# Fitting a nanobody to a Deinococcus histidine kinase

How does a binder cover a surface where greasy and charged groups lie side by side? This site on a Deinococcus histidine kinase mixes leucines with acidic residues, mostly on helices. Burying a leucine is generally favorable, but burying a carboxylate strips away water whose hydrogen bonds need replacing.

The target sequence: MSAAPFHLLLVEDELADALLFQDMLAEQDQDITVHHVQNGQEALDFLTRPDQTSRPHLIVLDLNMPIMNGHEFLERVKAIPEVRSIPVLVLSTSEHPSDIHRAYDQQVSGYVVKPGNYQEYMHVLETIRAYWRGLVRLPSLEEVIRGRVGS

The starting nanobody (VHH): QWQLVESGGGLVQAGGSLRLSCTASGFIFSILAMGWYRQTAGNEREWVALISLHGITLYADSVKGRFTISRDNAKNTVYLQMNSLKPEDTAVYYCTADEYTSTEPGKSQYWGQGTPVTVSS

In silico complex, binder last:
Amino acid sequence: MSAAPFHLLLVEDELADALLFQDMLAEQDQDITVHHVQNGQEALDFLTRPDQTSRPHLIVLDLNMPIMNGHEFLERVKAIPEVRSIPVLVLSTSEHPSDIHRAYDQQVSGYVVKPGNYQEYMHVLETIRAYWRGLVRLPSLEEVIRGRVGS
Amino acid sequence: QWQLVESGGGLVQAGGSLRLSCTASGFIFSILAMGWYRQTAGNEREWVALISLHGITLYADSVKGRFTISRDNAKNTVYLQMNSLKPEDTAVYYCTADEYTSTEPGKSQYWGQGTPVTVSS
């Protein structure tokens, strides 16, 4: 399907979960580059760097984090024109209806509850890979840059 | 019966180096991650470094650039190369292994008995 590099920003404070995510995804597709940060502030710092050659195609976000939680991050990132078009997929342990509702109000592209076992987690990650890398078209960095300079 | 056996601890001068190793045996399922936590007297254990089955690594900010974790899957052994050691690195270092079952919910984290490291000023 797509052989082009795919860049993913993983925002996850639980280290075992972050490591598992990266390892399972690399097992399926080694051309996916994962950049991991532990909180929303680190995510914003990464996204707003002057060097845009590493702009992620997808942000995978855990809602429950210290320092800057996922909802605070969503509020901040969706207010920044340069990065608000990057899709955000929530991958969280929370099944609370209020978390789901609030995330969609904050314009996430989807909400996925983390599975409790390895086999289901592998399936979830394969589904994410197949959809976001293999199926949908995403805005290119070049098109975003041209739009900002525009006229 | 599973085992995690650490070695390589000891006394070292500040600025020196040590290499810890930990060999896993007797596990039924795949060990998806191995790594190291440490504990200073009177404090909770804190993570130091983790490495996945396929070589993905994570490091605590306090050790990044000074410590290197590596893994030999043929020997089921994880290594921690600790360079530029500081007195603040003095702790008991615990090997960990994370095992996921393919047929039951959840994962289990297993701990070694610990190996002391002392960094003198």

All structures and binding outcomes here are computed predictions, not measurements. Residues are numbered sequentially along each chain, not by an antibody scheme. Each trial mutates the incumbent, the best nanobody so far, and is judged against it.

## CDR2 and the neighboring loops

Suppose someone swaps in Leu50Trp and Gly55Lys. Is that an upgrade for binding? No, a predicted downgrade. In the binder's CDR2, Leu50 rests on target Leu15 and Leu19, while Gly55 grazes target Asp23. The variant cannot be placed reliably. Tryptophan may crowd the leucines, but the trial does not separate the mutations.

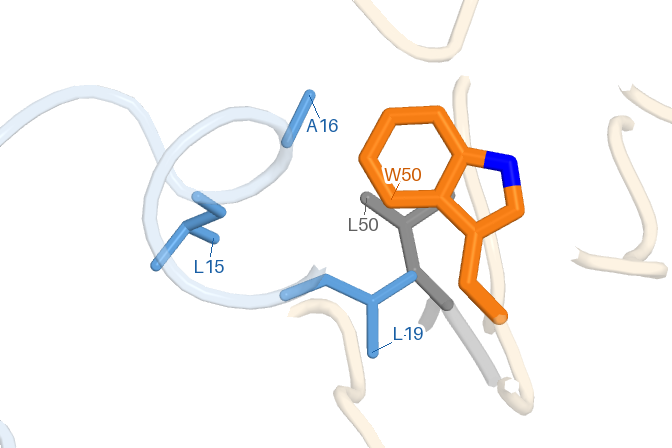
Leu50Trp beside target Leu15, Ala16 and Leu19, with the old side chain gray, the new one orange and target residues blue. Only one of the repeated predictions is pictured each time, with dashes for its possible hydrogen bonds; the text counts only contacts that most of the models share.

Should Ser52Asn with Gly55Lys be avoided? Yes, predicted binding drops sharply. The binder's Ser52, also in CDR2, fits against target Leu19 and Asp23 and hydrogen bonds to the latter. Both mutations add bulk near that aspartate, which may be why no dependable binding position emerges.

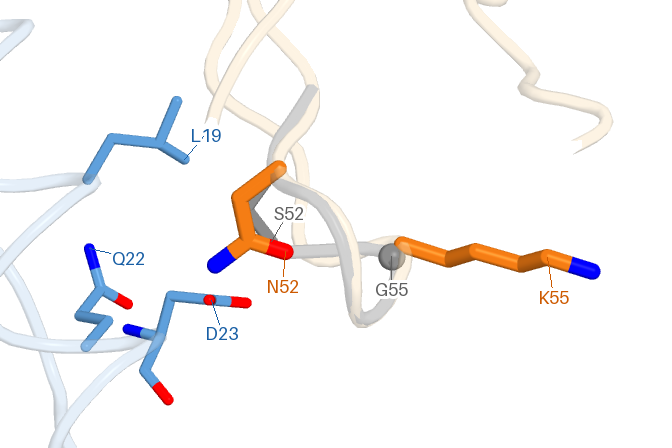
Ser52Asn and Gly55Lys laid onto the incumbent's pose, near target Leu19, Gln22 and Asp23.

Does binding survive Ala33Met and Tyr100Asp intact? No, it is predicted to weaken greatly. Ala33 in CDR1 only brushes target Leu19, whereas Tyr100 in CDR3 lies against target Leu20, Asn117 and Tyr118. The new contacts are uncertain. Trading a ring for a charge beside a leucine could be costly, though methionine may contribute.

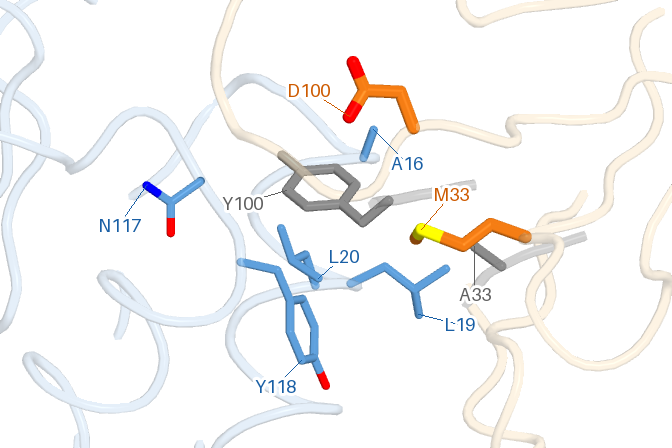
Tyr100Asp and Ala33Met with target Ala16, Leu19, Leu20, Asn117 and Tyr118.

Suppose Ser52Tyr goes in alone. Is that an upgrade? No, a large predicted downgrade, with no trustworthy docking. Tyrosine keeps a hydroxyl but carries it on a long, rigid ring, probably too big for serine's place against target Leu19 and Asp23.

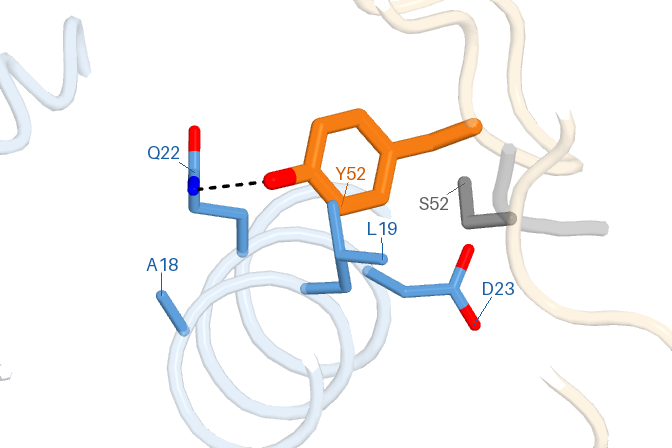
Ser52Tyr with target Ala18, Leu19, Gln22 and Asp23.

Should Ser102Lys with Lys107Tyr be avoided? Not necessarily; the pair is predicted to be neutral. In CDR3, position 102 exchanges a faint contact with target Gln119 for one with Asn117. Binder Tyr107 leans on target Ala16, which the lysine only skims, and binder Pro105 meets target Gly116. These contacts bring no clear benefit, so the start remains the incumbent.

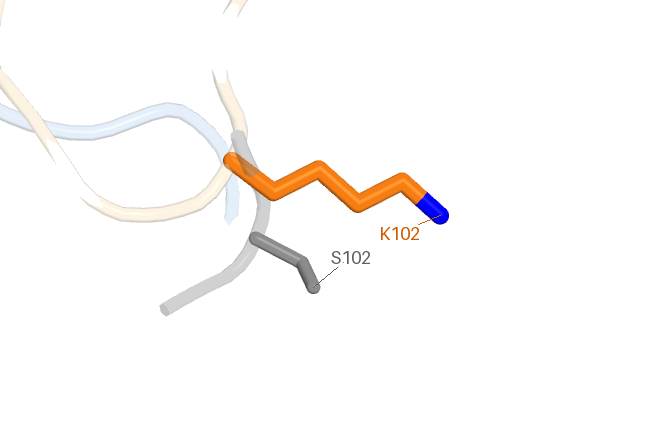
Ser102Lys, with no target residue near enough to draw.

Does binding survive Ser52Asn alone? No, it weakens in the prediction, and the bound arrangement is unclear. Even a modestly larger polar group seems to suit target Asp23 less well than serine. The loss is milder than with Gly55Lys included, suggesting that the lysine adds harm in that pairing.

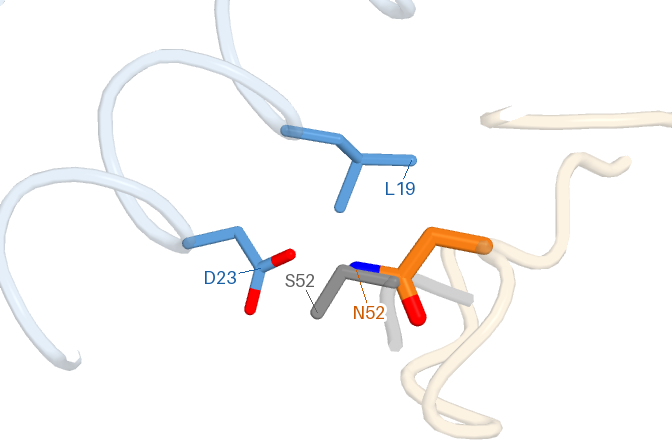
Ser52Asn with target Leu19 and Asp23.

Suppose someone introduces Leu58Tyr and Gly106Leu. Is that an upgrade? No, a computed downgrade. Leu58 in CDR2 covers target Leu15 and Leu19, and Gly106 in CDR3 shares a backbone hydrogen bond with target Gly116. A ring might disturb the first contact, or losing glycine's flexibility the second; without a reliable complex, the cause stays open.

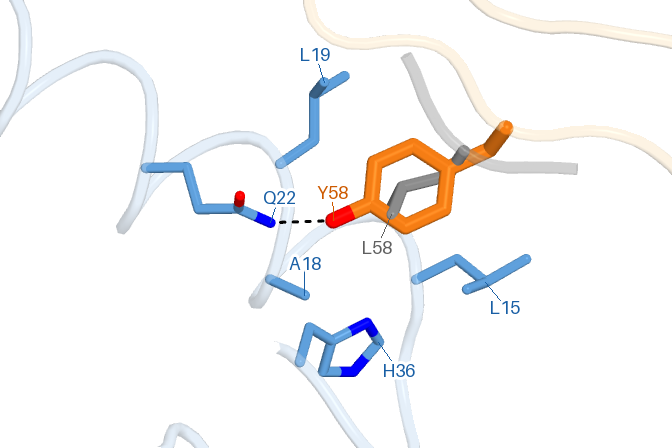
Leu58Tyr with target Leu15, Leu19, Gln22 and His36.

Should Leu32Tyr with Ser102Tyr be avoided? Yes, expected binding drops. Leu32 in CDR1 sits against target Tyr118, and binder Ser102 just reaches target Gln119. Two added rings may be hard to accommodate here, but their placement is too uncertain to tell.

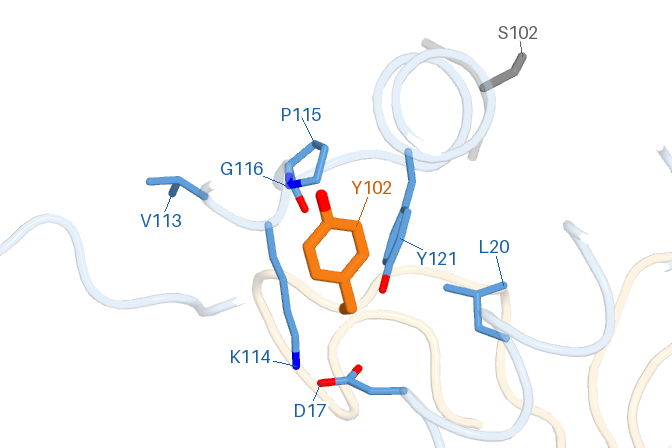
Ser102Tyr laid onto the incumbent's pose, near target Asp17, Leu20, Pro115, Gly116 and Tyr121.

Does binding survive Ile51Phe and Ser52Ile intact? No, modelled binding falls steeply, leaving no convincing fit. Binder Ile51 hardly meets target Leu19, so phenylalanine there may act more on CDR2 itself. Isoleucine at 52 removes the hydroxyl that bonds to target Asp23, a plausible source of the loss.

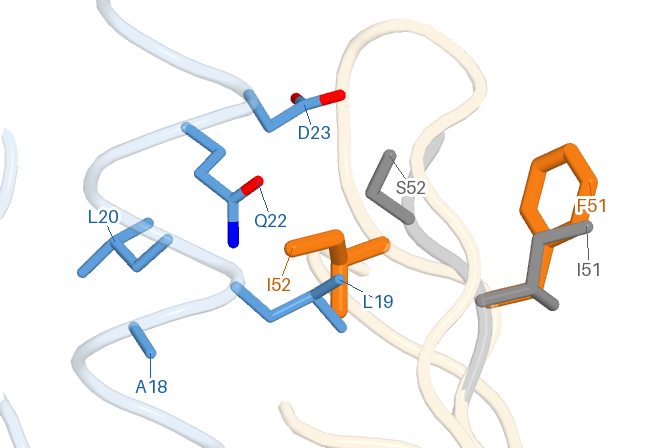
Ser52Ile and Ile51Phe laid onto the incumbent's pose, near target Leu19, Leu20, Gln22 and Asp23.

Suppose the pair is Ile51Leu and Ser52Phe. Is that an upgrade? No, a large predicted downgrade, again without a settled complex. The change at 51 is conservative, while phenylalanine adds bulk and offers target Asp23 no hydroxyl. The resemblance to Ser52Tyr points toward position 52.

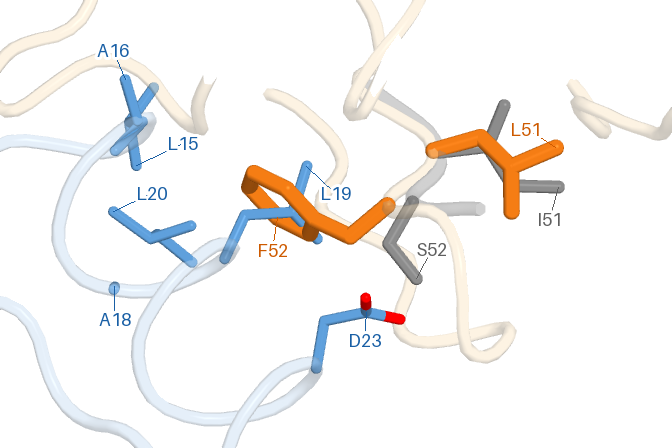
Ser52Phe and Ile51Leu laid onto the incumbent's pose, near target Leu15, Leu19, Leu20 and Asp23.

## Where CDR1 and CDR3 meet the target

Should Ala33Ile be avoided? No, it greatly boosts predicted binding, and this variant becomes the incumbent. Where alanine scarcely reaches target Leu19, isoleucine nestles against target Ala16, Leu19 and Leu20, apparently filling a hydrophobic gap. Its neighbors adjust: binder Leu53 replaces Leu32 and Tyr100 against target Tyr118, and binder Asp98 meets target Ala16. The earlier methionine at 33 comes paired with Tyr100Asp, so it cannot show whether isoleucine's particular shape is required.

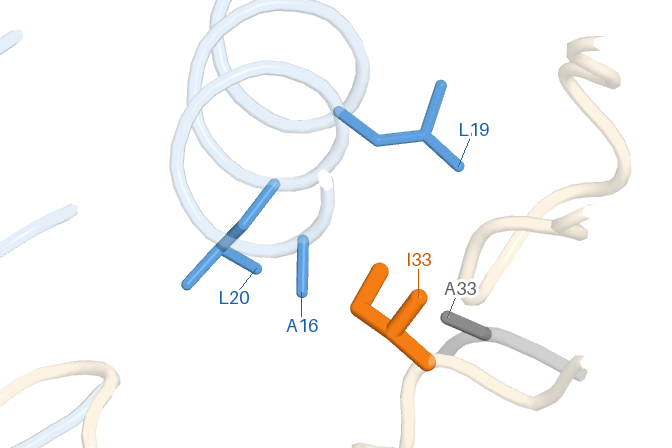
Ala33Ile with target Ala16, Leu19 and Leu20.

Does binding survive Ser102Thr intact? Yes, it is predicted to be about the same, and the incumbent stays. A glancing contact shifts from target Gly116 to Asn117, and binder Tyr100 stops resting on target Pro115. The extra methyl group seems to find little to do.

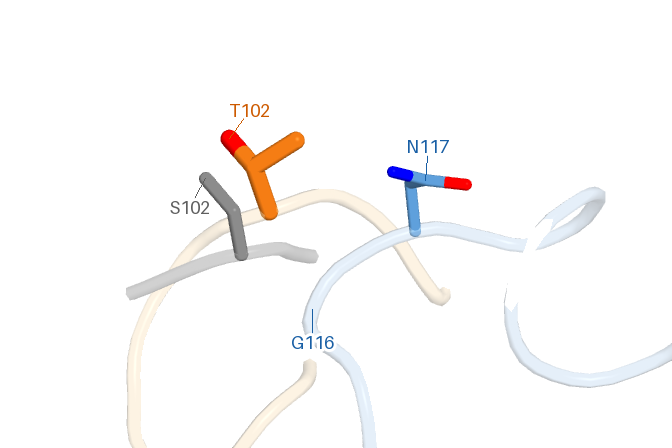
Ser102Thr with target Gly116 and Asn117.

Suppose someone swaps in Ile31Met and Ser102Gln. Is that an upgrade? Yes, a predicted upgrade, and both are carried forward. In CDR1, Met31 reaches target Tyr118, whereas Ile31 has no steady partner. Binder Gln102 and Thr101 form backbone hydrogen bonds with target Gln119 and Tyr118, respectively. Binder Tyr100 leaves target Pro115 and Asn117 and bonds to target Asp17. The gain could come from methionine's flexible reach, a reseated CDR3, or both.

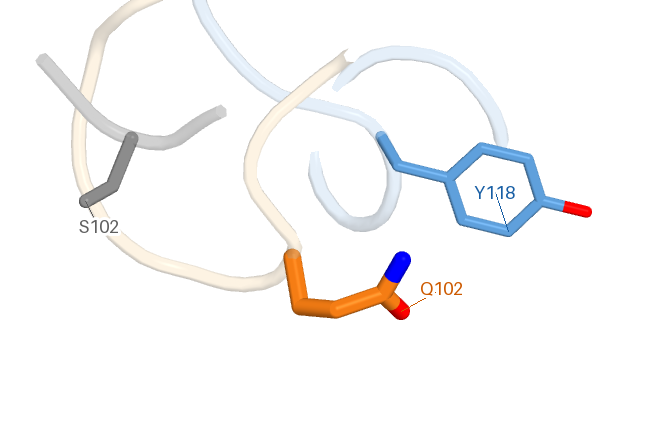
Ser102Gln near target Tyr118, with the old binder laid onto the new pose.

Should Tyr100Leu with Gln102Pro be avoided? Yes, computed binding drops. Leucine keeps the contact with target Leu20 and adds Tyr118, but cannot replace tyrosine's hydrogen bond to target Asp17. Proline loses the backbone bond to target Gln119, and those from binder Thr101, Thr103 and Gly106 also vanish. Being rigid and lacking an amide hydrogen, proline may unseat the loop, though its effect is not isolated.

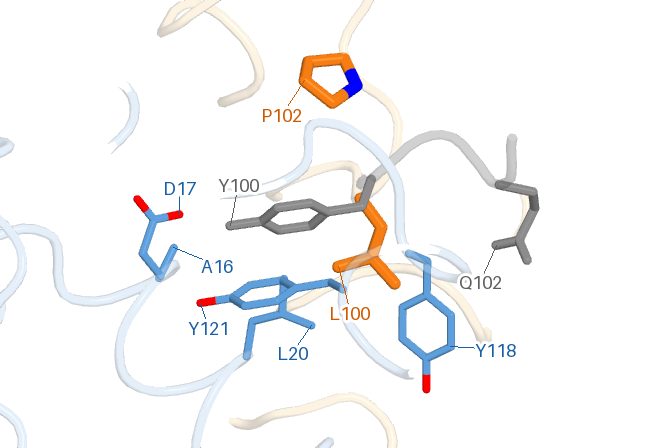
Tyr100Leu and Gln102Pro with target Ala16, Asp17, Leu20, Tyr118 and Tyr121.

Does binding survive Asp98Ile and Thr101Ser intact? Yes, and it is predicted to improve, so both join the incumbent. In CDR3, position 98 still touches target Ala16, now with a hydrocarbon that should suit a methyl group better than a carboxylate does. Binder Ser101 keeps the backbone bond to target Tyr118. Binder Tyr100 gains a bond to the backbone of target Ala16, while binder Ile33 loses touch with target Leu20. Neither mutation can take sole credit.

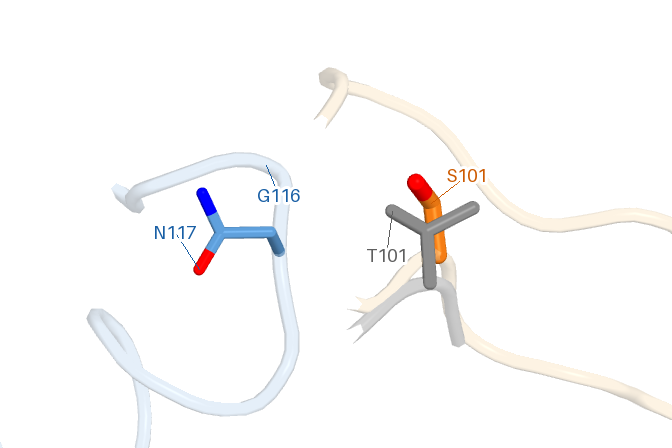
Thr101Ser with target Gly116 and Asn117.

## Around target Asp23 and Gly116

Suppose someone swaps in Ser52Lys. Is that an upgrade? No, a large predicted downgrade. Lysine still lies against target Leu19 and Asp23 and replaces serine's hydrogen bond with a salt bridge, while binder Leu53 loses target Tyr118. The contacts alone hardly explain so large a loss. Confining and dehydrating a long, charged side chain may cost more than the ion pair returns.

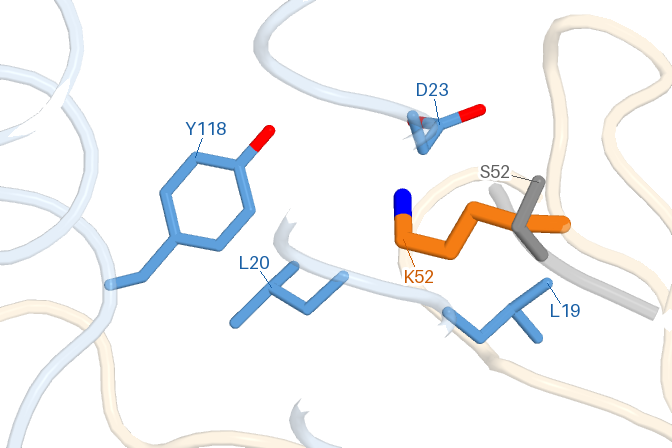
Ser52Lys with target Leu19, Leu20, Asp23 and Tyr118.

Should Ile56Asn with Gly106Asp be avoided? Yes, modelled binding drops. In CDR2, Ile56 spans target Leu19, Gln22 and Asp23; asparagine gives up that coverage for a hydrogen bond to Asp23, and binder His54 parts from target Glu27. Binder Asp106 retains the backbone bond to target Gly116. Lost nonpolar contact is a likely cause, although the added charge could also matter.

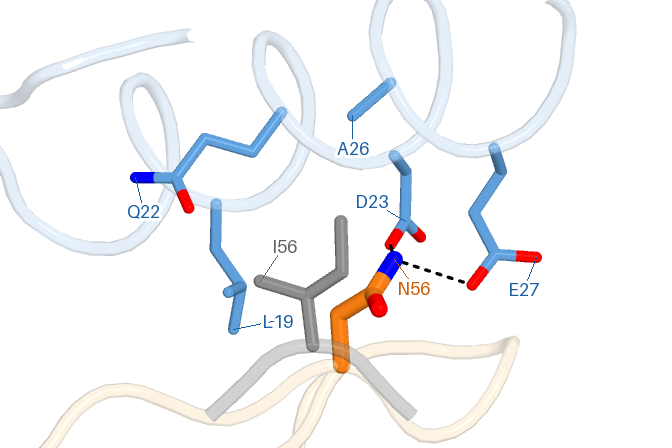
Ile56Asn with target Leu19, Gln22, Asp23, Ala26 and Glu27.

Does binding survive Ser52Asn and Pro105Ala intact? No, it is predicted to weaken. Binder Asn52 bonds to target Asp23, as serine does, and also to the backbone of target Leu19. Binder Ala105 sits more fully against target Gly116 than proline does. However, binder Leu53, Ile56 and Tyr100 lose their close fits to target Tyr118, Asp23 and Ala16, respectively. Since Ser52Asn also fares worse alone, its extra bond may come at its neighbors' expense.

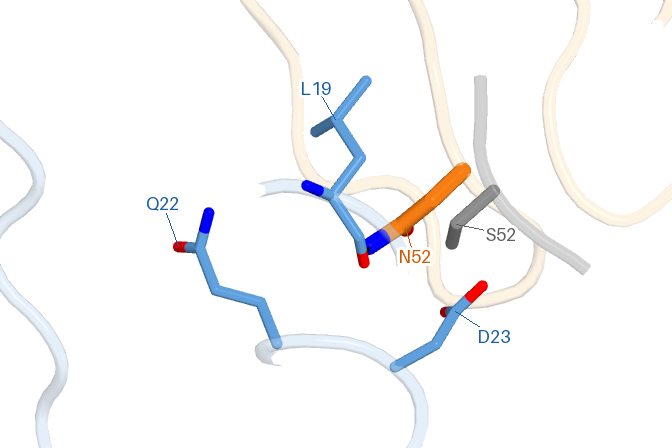
Ser52Asn with target Leu19, Gln22 and Asp23.

## The whole interface

The best design overall carries Ile31Met, Ala33Ile, Asp98Ile, Thr101Ser and Ser102Gln. It is predicted to bind far better than the start, with a confidently modelled interface.

Its sequence: QWQLVESGGGLVQAGGSLRLSCTASGFIFSMLIMGWYRQTAGNEREWVALISLHGITLYADSVKGRFTISRDNAKNTVYLQMNSLKPEDTAVYYCTAIEYSQTEPGKSQYWGQGTPVTVSS

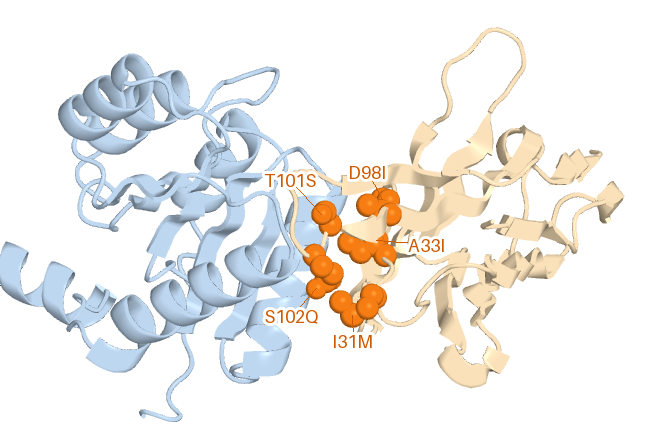
The final complex, with the target pale blue, the binder pale orange and side chains that differ from the start as orange spheres.

What does this target want from a binder? The predictions favor nonpolar cover for target Leu15, Ala16 and Leu19, supplied by binder Ile33, Trp47, Leu50, Ile56, Leu58 and Ile98. The evidence is clearest for isoleucine at 33. Beside that patch, they favor a small hydrogen-bonding serine at binder position 52, which joins binder His54 in engaging target Asp23.

In CDR3, the favored Tyr100 offers a ring to target Leu20 and a hydrogen bond to target Asp17. Binder Ser101, Gln102 and Gly106 hydrogen bond to target Tyr118, Gln119 and Gly116, respectively, while binder Met31 and Leu53 give target Tyr118 nonpolar neighbors.

The predictions disfavor every larger residue tried at binder position 52, even one that forms a salt bridge. Less certainly, because those mutations come in pairs, they discourage replacing Tyr100 or Gly106, placing aromatic rings at 50 or 58, adding lysine at 55, making 56 polar, or putting proline at 102.